The target is a carrier domain-containing protein from Actinomycetes.

Target sequence: MWDESFGELLRKHLPLLESGDELTPDLSLRDFGLDSMGMVSLLSSLEDMYGVRFVDDALNDDNFATPETLWNALAAMR

Starting binder sequence: EEFDLEAVAEFLRDFVEENGDSDAALAFVRAVRRAFRRYFFHGKGSGSARVRFLLRLFDDFLDDLEYAIRLRERRRR

A model of the two together, with the target as the first chain:
Amino acid sequence: MWDESFGELLRKHLPLLESGDELTPDLSLRDFGLDSMGMVSLLSSLEDMYGVRFVDDALNDDNFATPETLWNALAAMR
Amino acid sequence: EEFDLEAVAEFLRDFVEENGDSDAALAFVRAVRRAFRRYFFHGKGSGSARVRFLLRLFDDFLDDLEYAIRLRERRRR
Repeated sequence: MWDESFGELLRKHLPLLESGDELTPDLSLRDFGLDSMGMVSLLSSLEDMYGVRFVDDALNDDNFATPETLWNALAAMR
Repeated sequence: EEFDLEAVAEFLRDFVEENGDSDAALAFVRAVRRAFRRYFFHGKGSGSARVRFLLRLFDDFLDDLEYAIRLRERRRR
């Protein structure tokens, strides 16, 4: 699935996800506290961490819905 | 050379935390949003898809900020 660094980064942007909670593939990022500026920050952090740049089709709300959709979008650019 | 949207958002969030139940705070945030929308829709807001996406996210943030201020006003008054 995703690597450990990806999961750790997501948790930093999910203030409503408690340390004991599982980061599941279908977890709603928005429901666990990812707001619009959190998405900007997360986007920037992912680009830096993985050396990619989100452009065109990768830039949509559906890709930022869950850890799985975001990871798949990231993987498609690698 | 990108605008530091995160720094601007953080400043505005802090401002609202200190002043978020006042008419002045609401007026300020609305003024910022009006200026931002005028720039975005009348200027070079037709830039790359990335720029449009980021600017849309910032507009959403400003909308949430206005809502939070209005919610605090209702609870207080």

All structures and binding effects described here are predicted by computer, and none has been measured in a laboratory.

## Variant 1: A49R

A49R, in the binder's helix 3, ranks about level with the starting design. The alanine only grazes target D56 and L59, while arginine lies against D56 and hydrogen-bonds to the backbone of both. The added contacts bring no predicted gain, so the mutation is not kept.

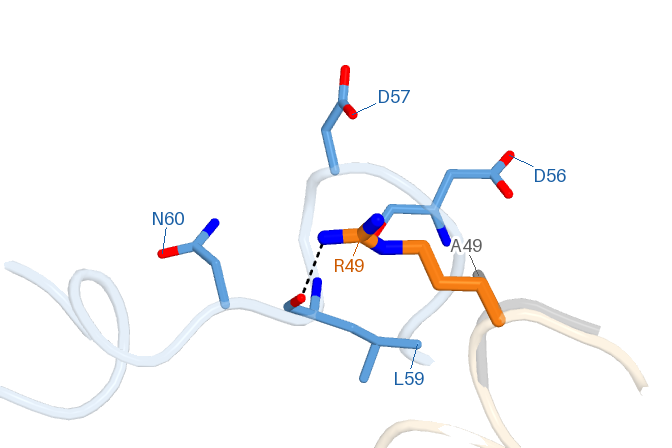
Binder A49R near target D56, D57, L59 and N60, with the old side chain gray, the new one orange and target residues blue. In every panel, a dashed line is a polar contact in that particular model; only those that persist from model to model count as bonds in the text.

## Variant 2: R50M, R56N, F58L

These three helix 3 mutations bring a large predicted loss and are discarded. In the starting binder, R50 forms a salt bridge with target E47, R56 forms another with target D61, and F58 rests against target M37. The variant cannot be placed reliably on the target. Removing two charge pairs and an aromatic contact is a plausible cause, but their shares cannot be separated.

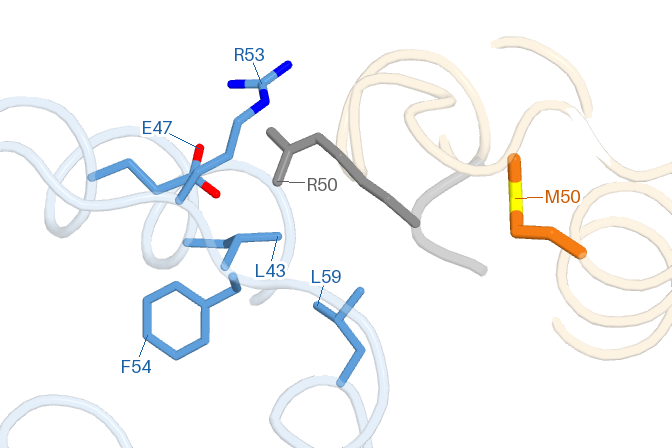
Binder R50M, laid onto the earlier design's pose, near target L43, E47, R53, F54 and L59.

## Variant 3: N19S, L57Q, R76Q

Together, N19S, L57Q and R76Q leave the ranking essentially unchanged, and none is kept. Binder positions 19, in a loop, and 76, in helix 3, make no lasting target contact before or after. Q57 preserves the leucine's contacts with target S36, M39 and V40 and adds a hydrogen bond to S36. Binder F53 meanwhile trades target N60 for M39 and L43. Glutamine seems tolerable here while it covers the same surface.

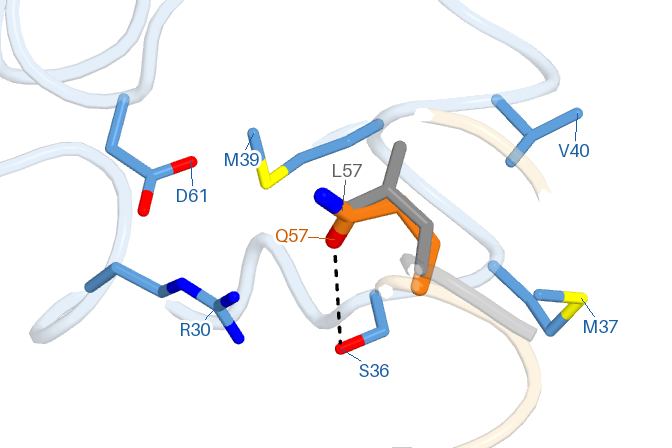
Binder L57Q among target R30, S36, M37, M39, V40 and D61.

## Variant 4: E2M

E2M, in helix 1, is expected neither to help nor to hurt. The glutamate's salt bridge with target R53 disappears, and methionine finds no stable partner. That bridge probably contributes little, as is common for charge pairs exposed to water. The starting design remains the best so far.

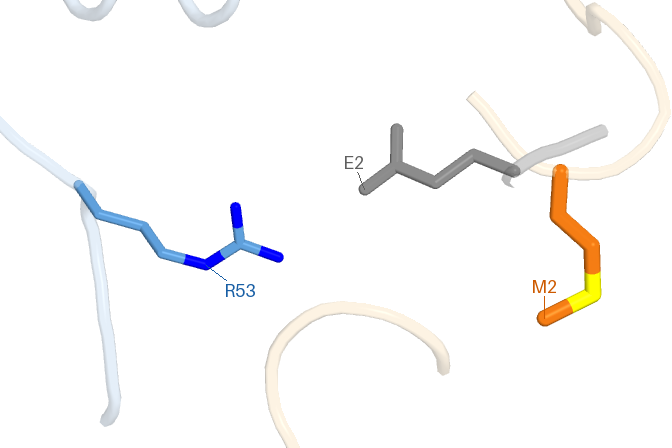
Binder E2M beside target R53.

## Variant 5: L57I

L57I underperforms in silico and is dropped. Binder L57 sits against target S36, M39 and V40, whereas the isoleucine variant has no dependable modelled pose. The two residues are equal in size, but isoleucine branches closer to the backbone, which may keep it from fitting this patch.

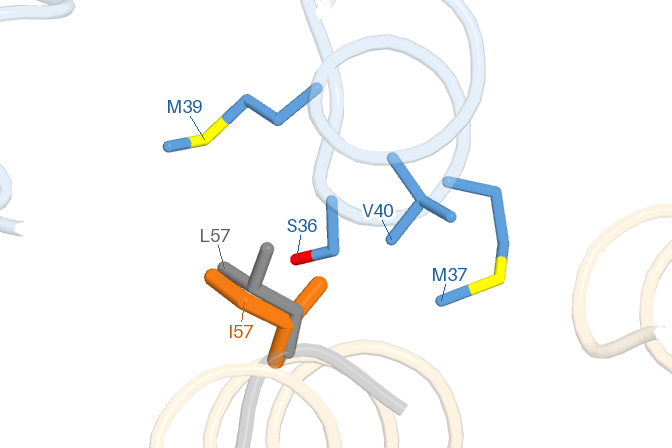
Binder L57I with target S36, M37, M39 and V40.

## Variant 6: A9F

A9F, in helix 1, makes no real difference to the ranking. Alanine touches only target M37, while phenylalanine also reaches S36 and V40, and binder L57 gains a backbone hydrogen bond to target S36. However, binder L54 loses target V40, and binder F58 loses target M37. The ring appears to take over surface that was already covered, and it is not kept.

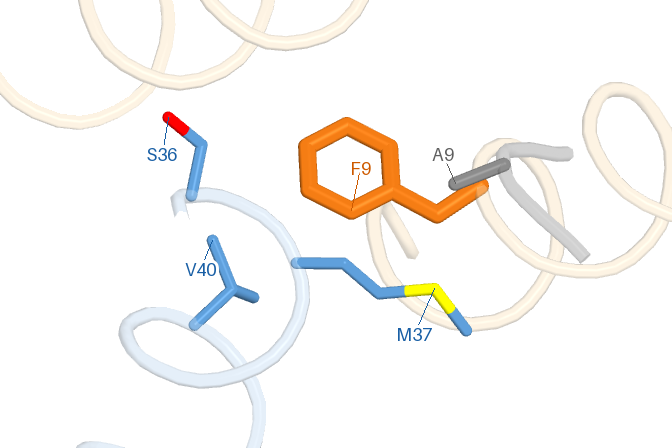
Binder A9F near target S36, M37 and V40.

## Variant 7: E6L, F53W, D64E

The combination of E6L, F53W and D64E is predicted to stabilize the complex and becomes the best design so far. In helix 1, leucine gives up the glutamate's hydrogen bond to target S41 but lies against M37, V40 and S41, a largely hydrophobic patch.

In helix 3, W53 retains the phenylalanine's contacts with target L59 and N60, adds target M39 and F64, and hydrogen-bonds to target D61. Tryptophan offers both a broader ring and an NH donor. Binder D64 had no persistent contact, but E64, one carbon longer, reaches target R30 for a salt bridge and S36 for a hydrogen bond, despite the nearby negative charge of target D35. Any of the three could contribute, and all are carried forward.

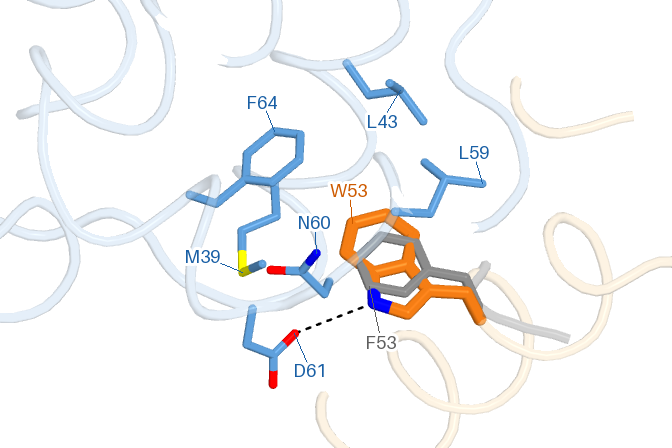
Binder F53W among target M39, L43, L59, N60, D61 and F64.

## Variant 8: L57Q

On its own in the new background, L57Q ranks worse than the best design so far. Where leucine covers target S36, M39 and V40, glutamine now holds only V40. Binder W53 also shifts, gaining target V40 and L43 and losing N60. In variant 3, glutamine kept all three contacts, which suggests that coverage of this patch is what matters. Leucine stays.

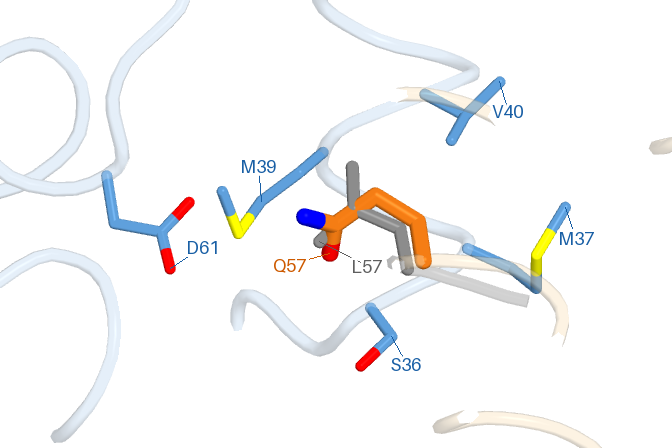
Binder L57Q near target S36, M37, M39, V40 and D61.

## Variant 9: E2M

Applied to the best design so far, E2M produces neither a predicted gain nor a loss. Binder E2 now lies near the like-charged target E47. Methionine removes that pairing and settles against target V40, L43 and S44. This looks favorable, yet the ranking does not follow, so position 2 seems to carry little weight. E2 is retained.

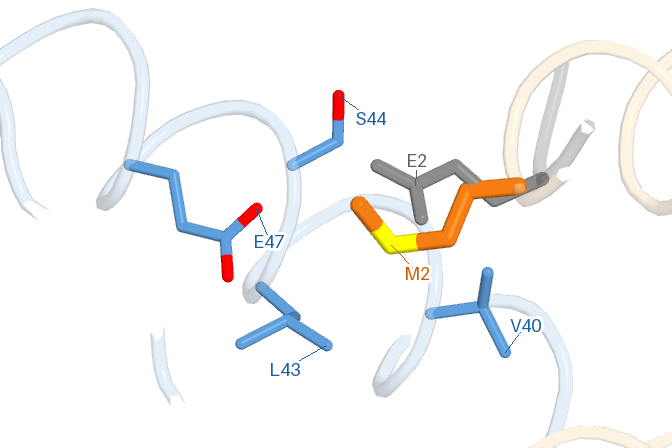
Binder E2M near target V40, L43, S44 and E47.

## Variant 10: E1S

E1S, at the binder's flexible N-terminus, outperforms the best design so far in silico and is carried forward. Neither glutamate nor serine makes a sustained contact with the target, so the contacts do not explain the gain. Shedding a negative charge might suit this acidic target, although removing the neighboring one with E2M did not help.

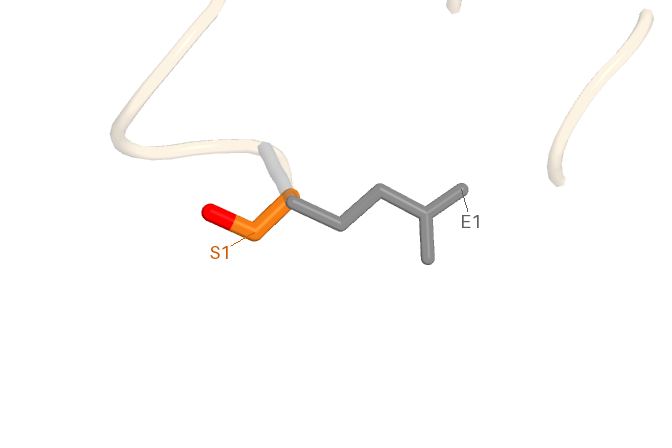
Binder E1S, with no target residue close enough to be drawn.

## Variant 11: E64V

E64V is expected to hurt binding. In the best design so far, binder E64 hydrogen-bonds to both the side chain and the backbone of target S36, while sitting near target D35. Valine is short and nonpolar and makes no regular contact. The lost hydrogen bonds probably outweigh any relief of repulsion, so glutamate stays.

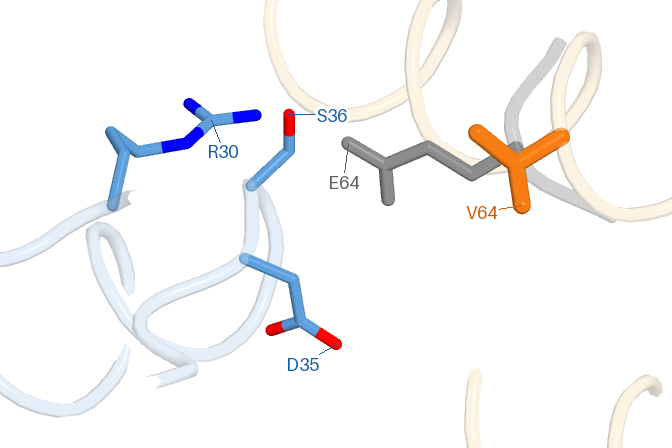
Binder E64V near target R30, D35 and S36.

## Variant 12: V8I

With V8I, in helix 1, the ranking holds about steady. Neither side chain engages the target consistently, so the extra carbon has no evident role at the interface. The mutation is not adopted.

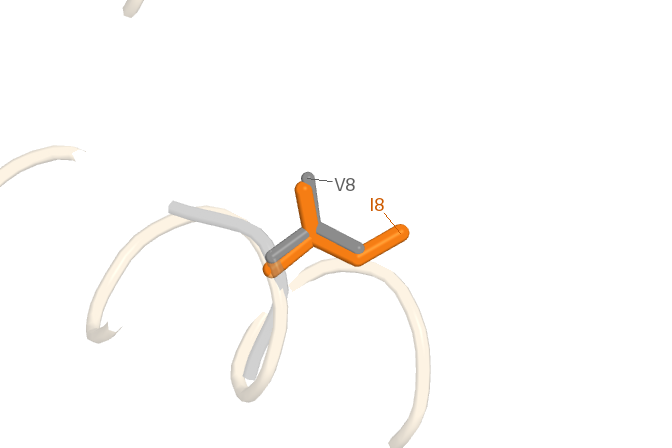
Binder V8I, with no target residue near enough to appear.

## Variant 13: A49L, E64N

Pairing A49L with E64N results in a predicted loss, and both are set aside. Binder L49 makes fuller contact with target D56 than alanine did, but N64 loses the glutamate's hydrogen bonds to target S36. Asparagine is polar, yet uncharged and perhaps too short to reach. The result echoes E64V, though a cost from A49L cannot be excluded.

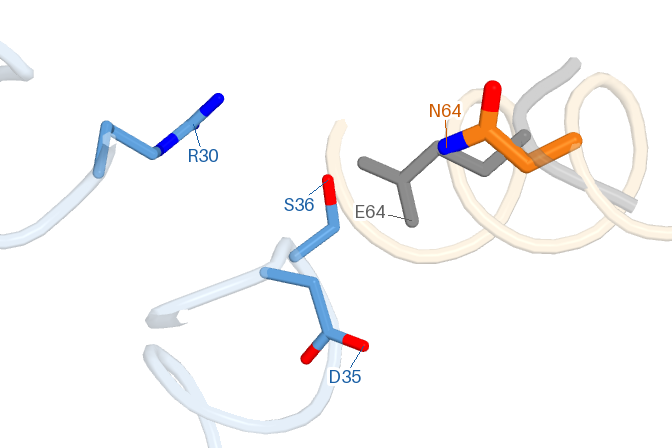
Binder E64N near target R30, D35 and S36.

## Variant 14: R50V, D60Q

R50V with D60Q ranks far worse than the best design so far. Binder R50 bridges to target E47, hydrogen-bonds to the backbone of target F54, and leans on target L59 and R53, despite the latter's positive charge. Valine keeps only L59.

Further along helix 3, Q60 turns a glancing contact with target S36 into a hydrogen bond. Binder E2 also picks up target S44, while binder W53 loses its bond to target D61. Losing R50 is the likeliest cause, as variant 2 also suggests, but neither variant isolates it. Both mutations are discarded.

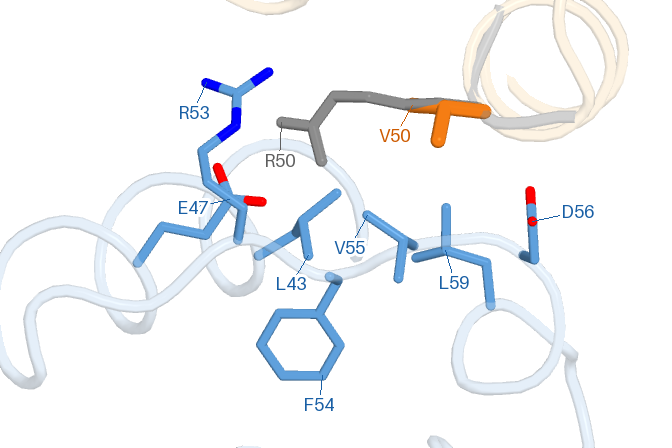
Binder R50V among target L43, E47, R53, F54, V55, D56 and L59.

## Variant 15: W53S, E64L

W53S and E64L together are predicted to destabilize the complex severely, and neither is kept. Binder W53 had spanned target M39, L59, N60 and F64 and bonded to D61, while binder E64 had bonded to target S36. The variant yields no trustworthy binding arrangement. Serine is much too small to replace the ring, and leucine's side chain cannot hydrogen-bond, so both may contribute.

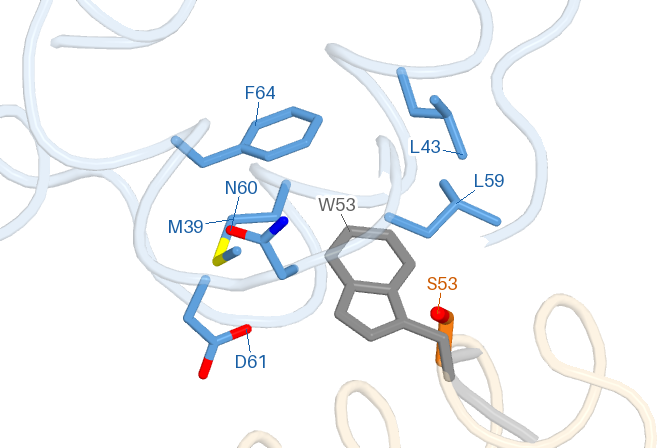
Binder W53S, laid onto the earlier design's pose, near target M39, L43, L59, N60, D61 and F64.

## Variant 16: A49R, L54I

A49R and L54I, both in helix 3, deliver a predicted gain and become part of the best design so far. Arginine replaces a faint contact with target D56 by closer packing and a hydrogen bond to its backbone. I54 touches target V40, as leucine did. Binder W53 lets go of target N60 and gains a hydrogen bond to the backbone of target L59, and binder F61 now reaches target D35.

Helix 3 may be seated a little differently. A49R alone was neutral in variant 1, but the background has changed since, so neither mutation can take sole credit.

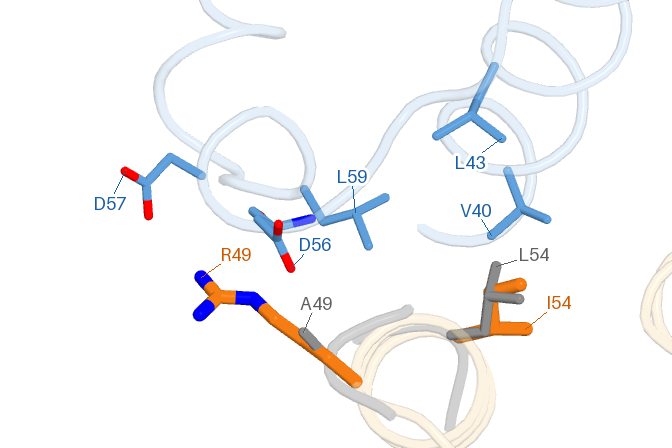
Binder A49R and L54I near target V40, L43, D56, D57 and L59.

## Variant 17: L5M, L6E, F61Y

The variant carrying L5M, L6E and F61Y underperforms by a wide margin in silico and is not kept. Binder position 5 only brushes target M37 with either residue, and Y61 keeps the phenylalanine's contacts with target D35 and M37. The clearest change is at position 6, where glutamate retains target S41 but abandons M37 and V40. Binder R13 also loses a salt bridge to target D35, and binder W53 loses target L43. Returning a charge to the hydrophobic patch probably hurts, though the other mutations may share the blame.

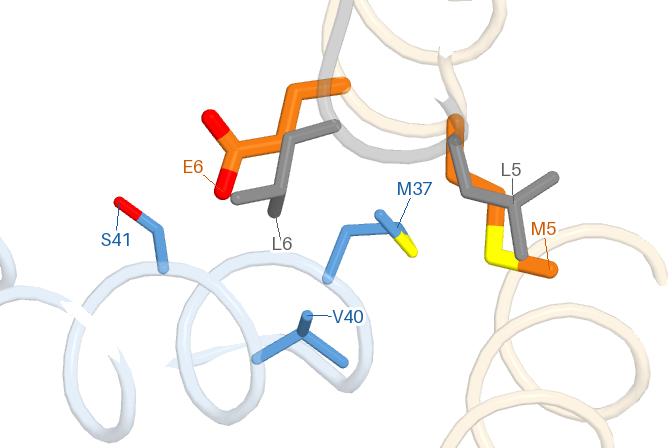
Binder L6E and L5M near target M37, V40 and S41.

## The final design

The best design overall is variant 16, which carries E1S, E6L, A49R, F53W, L54I and D64E. It ranks far better than the starting design, and its interface is predicted with confidence.

Final binder sequence: SEFDLLAVAEFLRDFVEENGDSDAALAFVRAVRRAFRRYFFHGKGSGSRRVRWILRLFDDFLDELEYAIRLRERRRR

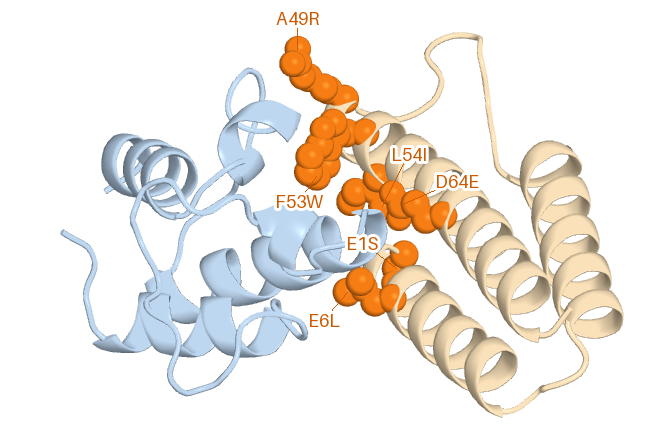
The whole final complex, with the target pale blue, the binder pale orange and side chains that differ from the start as orange spheres.

## What the target wants from a binder

The predictions favor a hydrophobic center, supplied by binder helices 1 and 3, over target M37, M39, V40, L43, L59 and F64. Leucine at binder position 6 covers target M37 and V40, supported by binder A9, I54, F58 and F61. Tryptophan at 53 spans target M39, L43, L59 and F64 while also hydrogen-bonding. Position 57 does best with leucine, and it is one of only two positions where a lone mutation causes a predicted loss.

The other is 64, where glutamate reaches target S36 and R30. Elsewhere around the rim, the favored design meets this acidic target with arginines: binder R50 pairs with target E47, binder R56 with target D61 and binder R13 with target D35, while binder R49 bonds to the backbone of target D56. Evidence for positions 6, 49, 50, 53, 54 and 56 rests largely on combined mutations, and binder R13 is never varied.

The predictions argue against giving up arginine at 50, shrinking 53, placing isoleucine or glutamine at 57, putting a short or nonpolar residue at 64, or restoring glutamate at 6. The substitutions tried at 2, 8 and 9 offer no predicted benefit, even when they add contacts, whereas serine at 1 is favored for reasons the contacts do not reveal.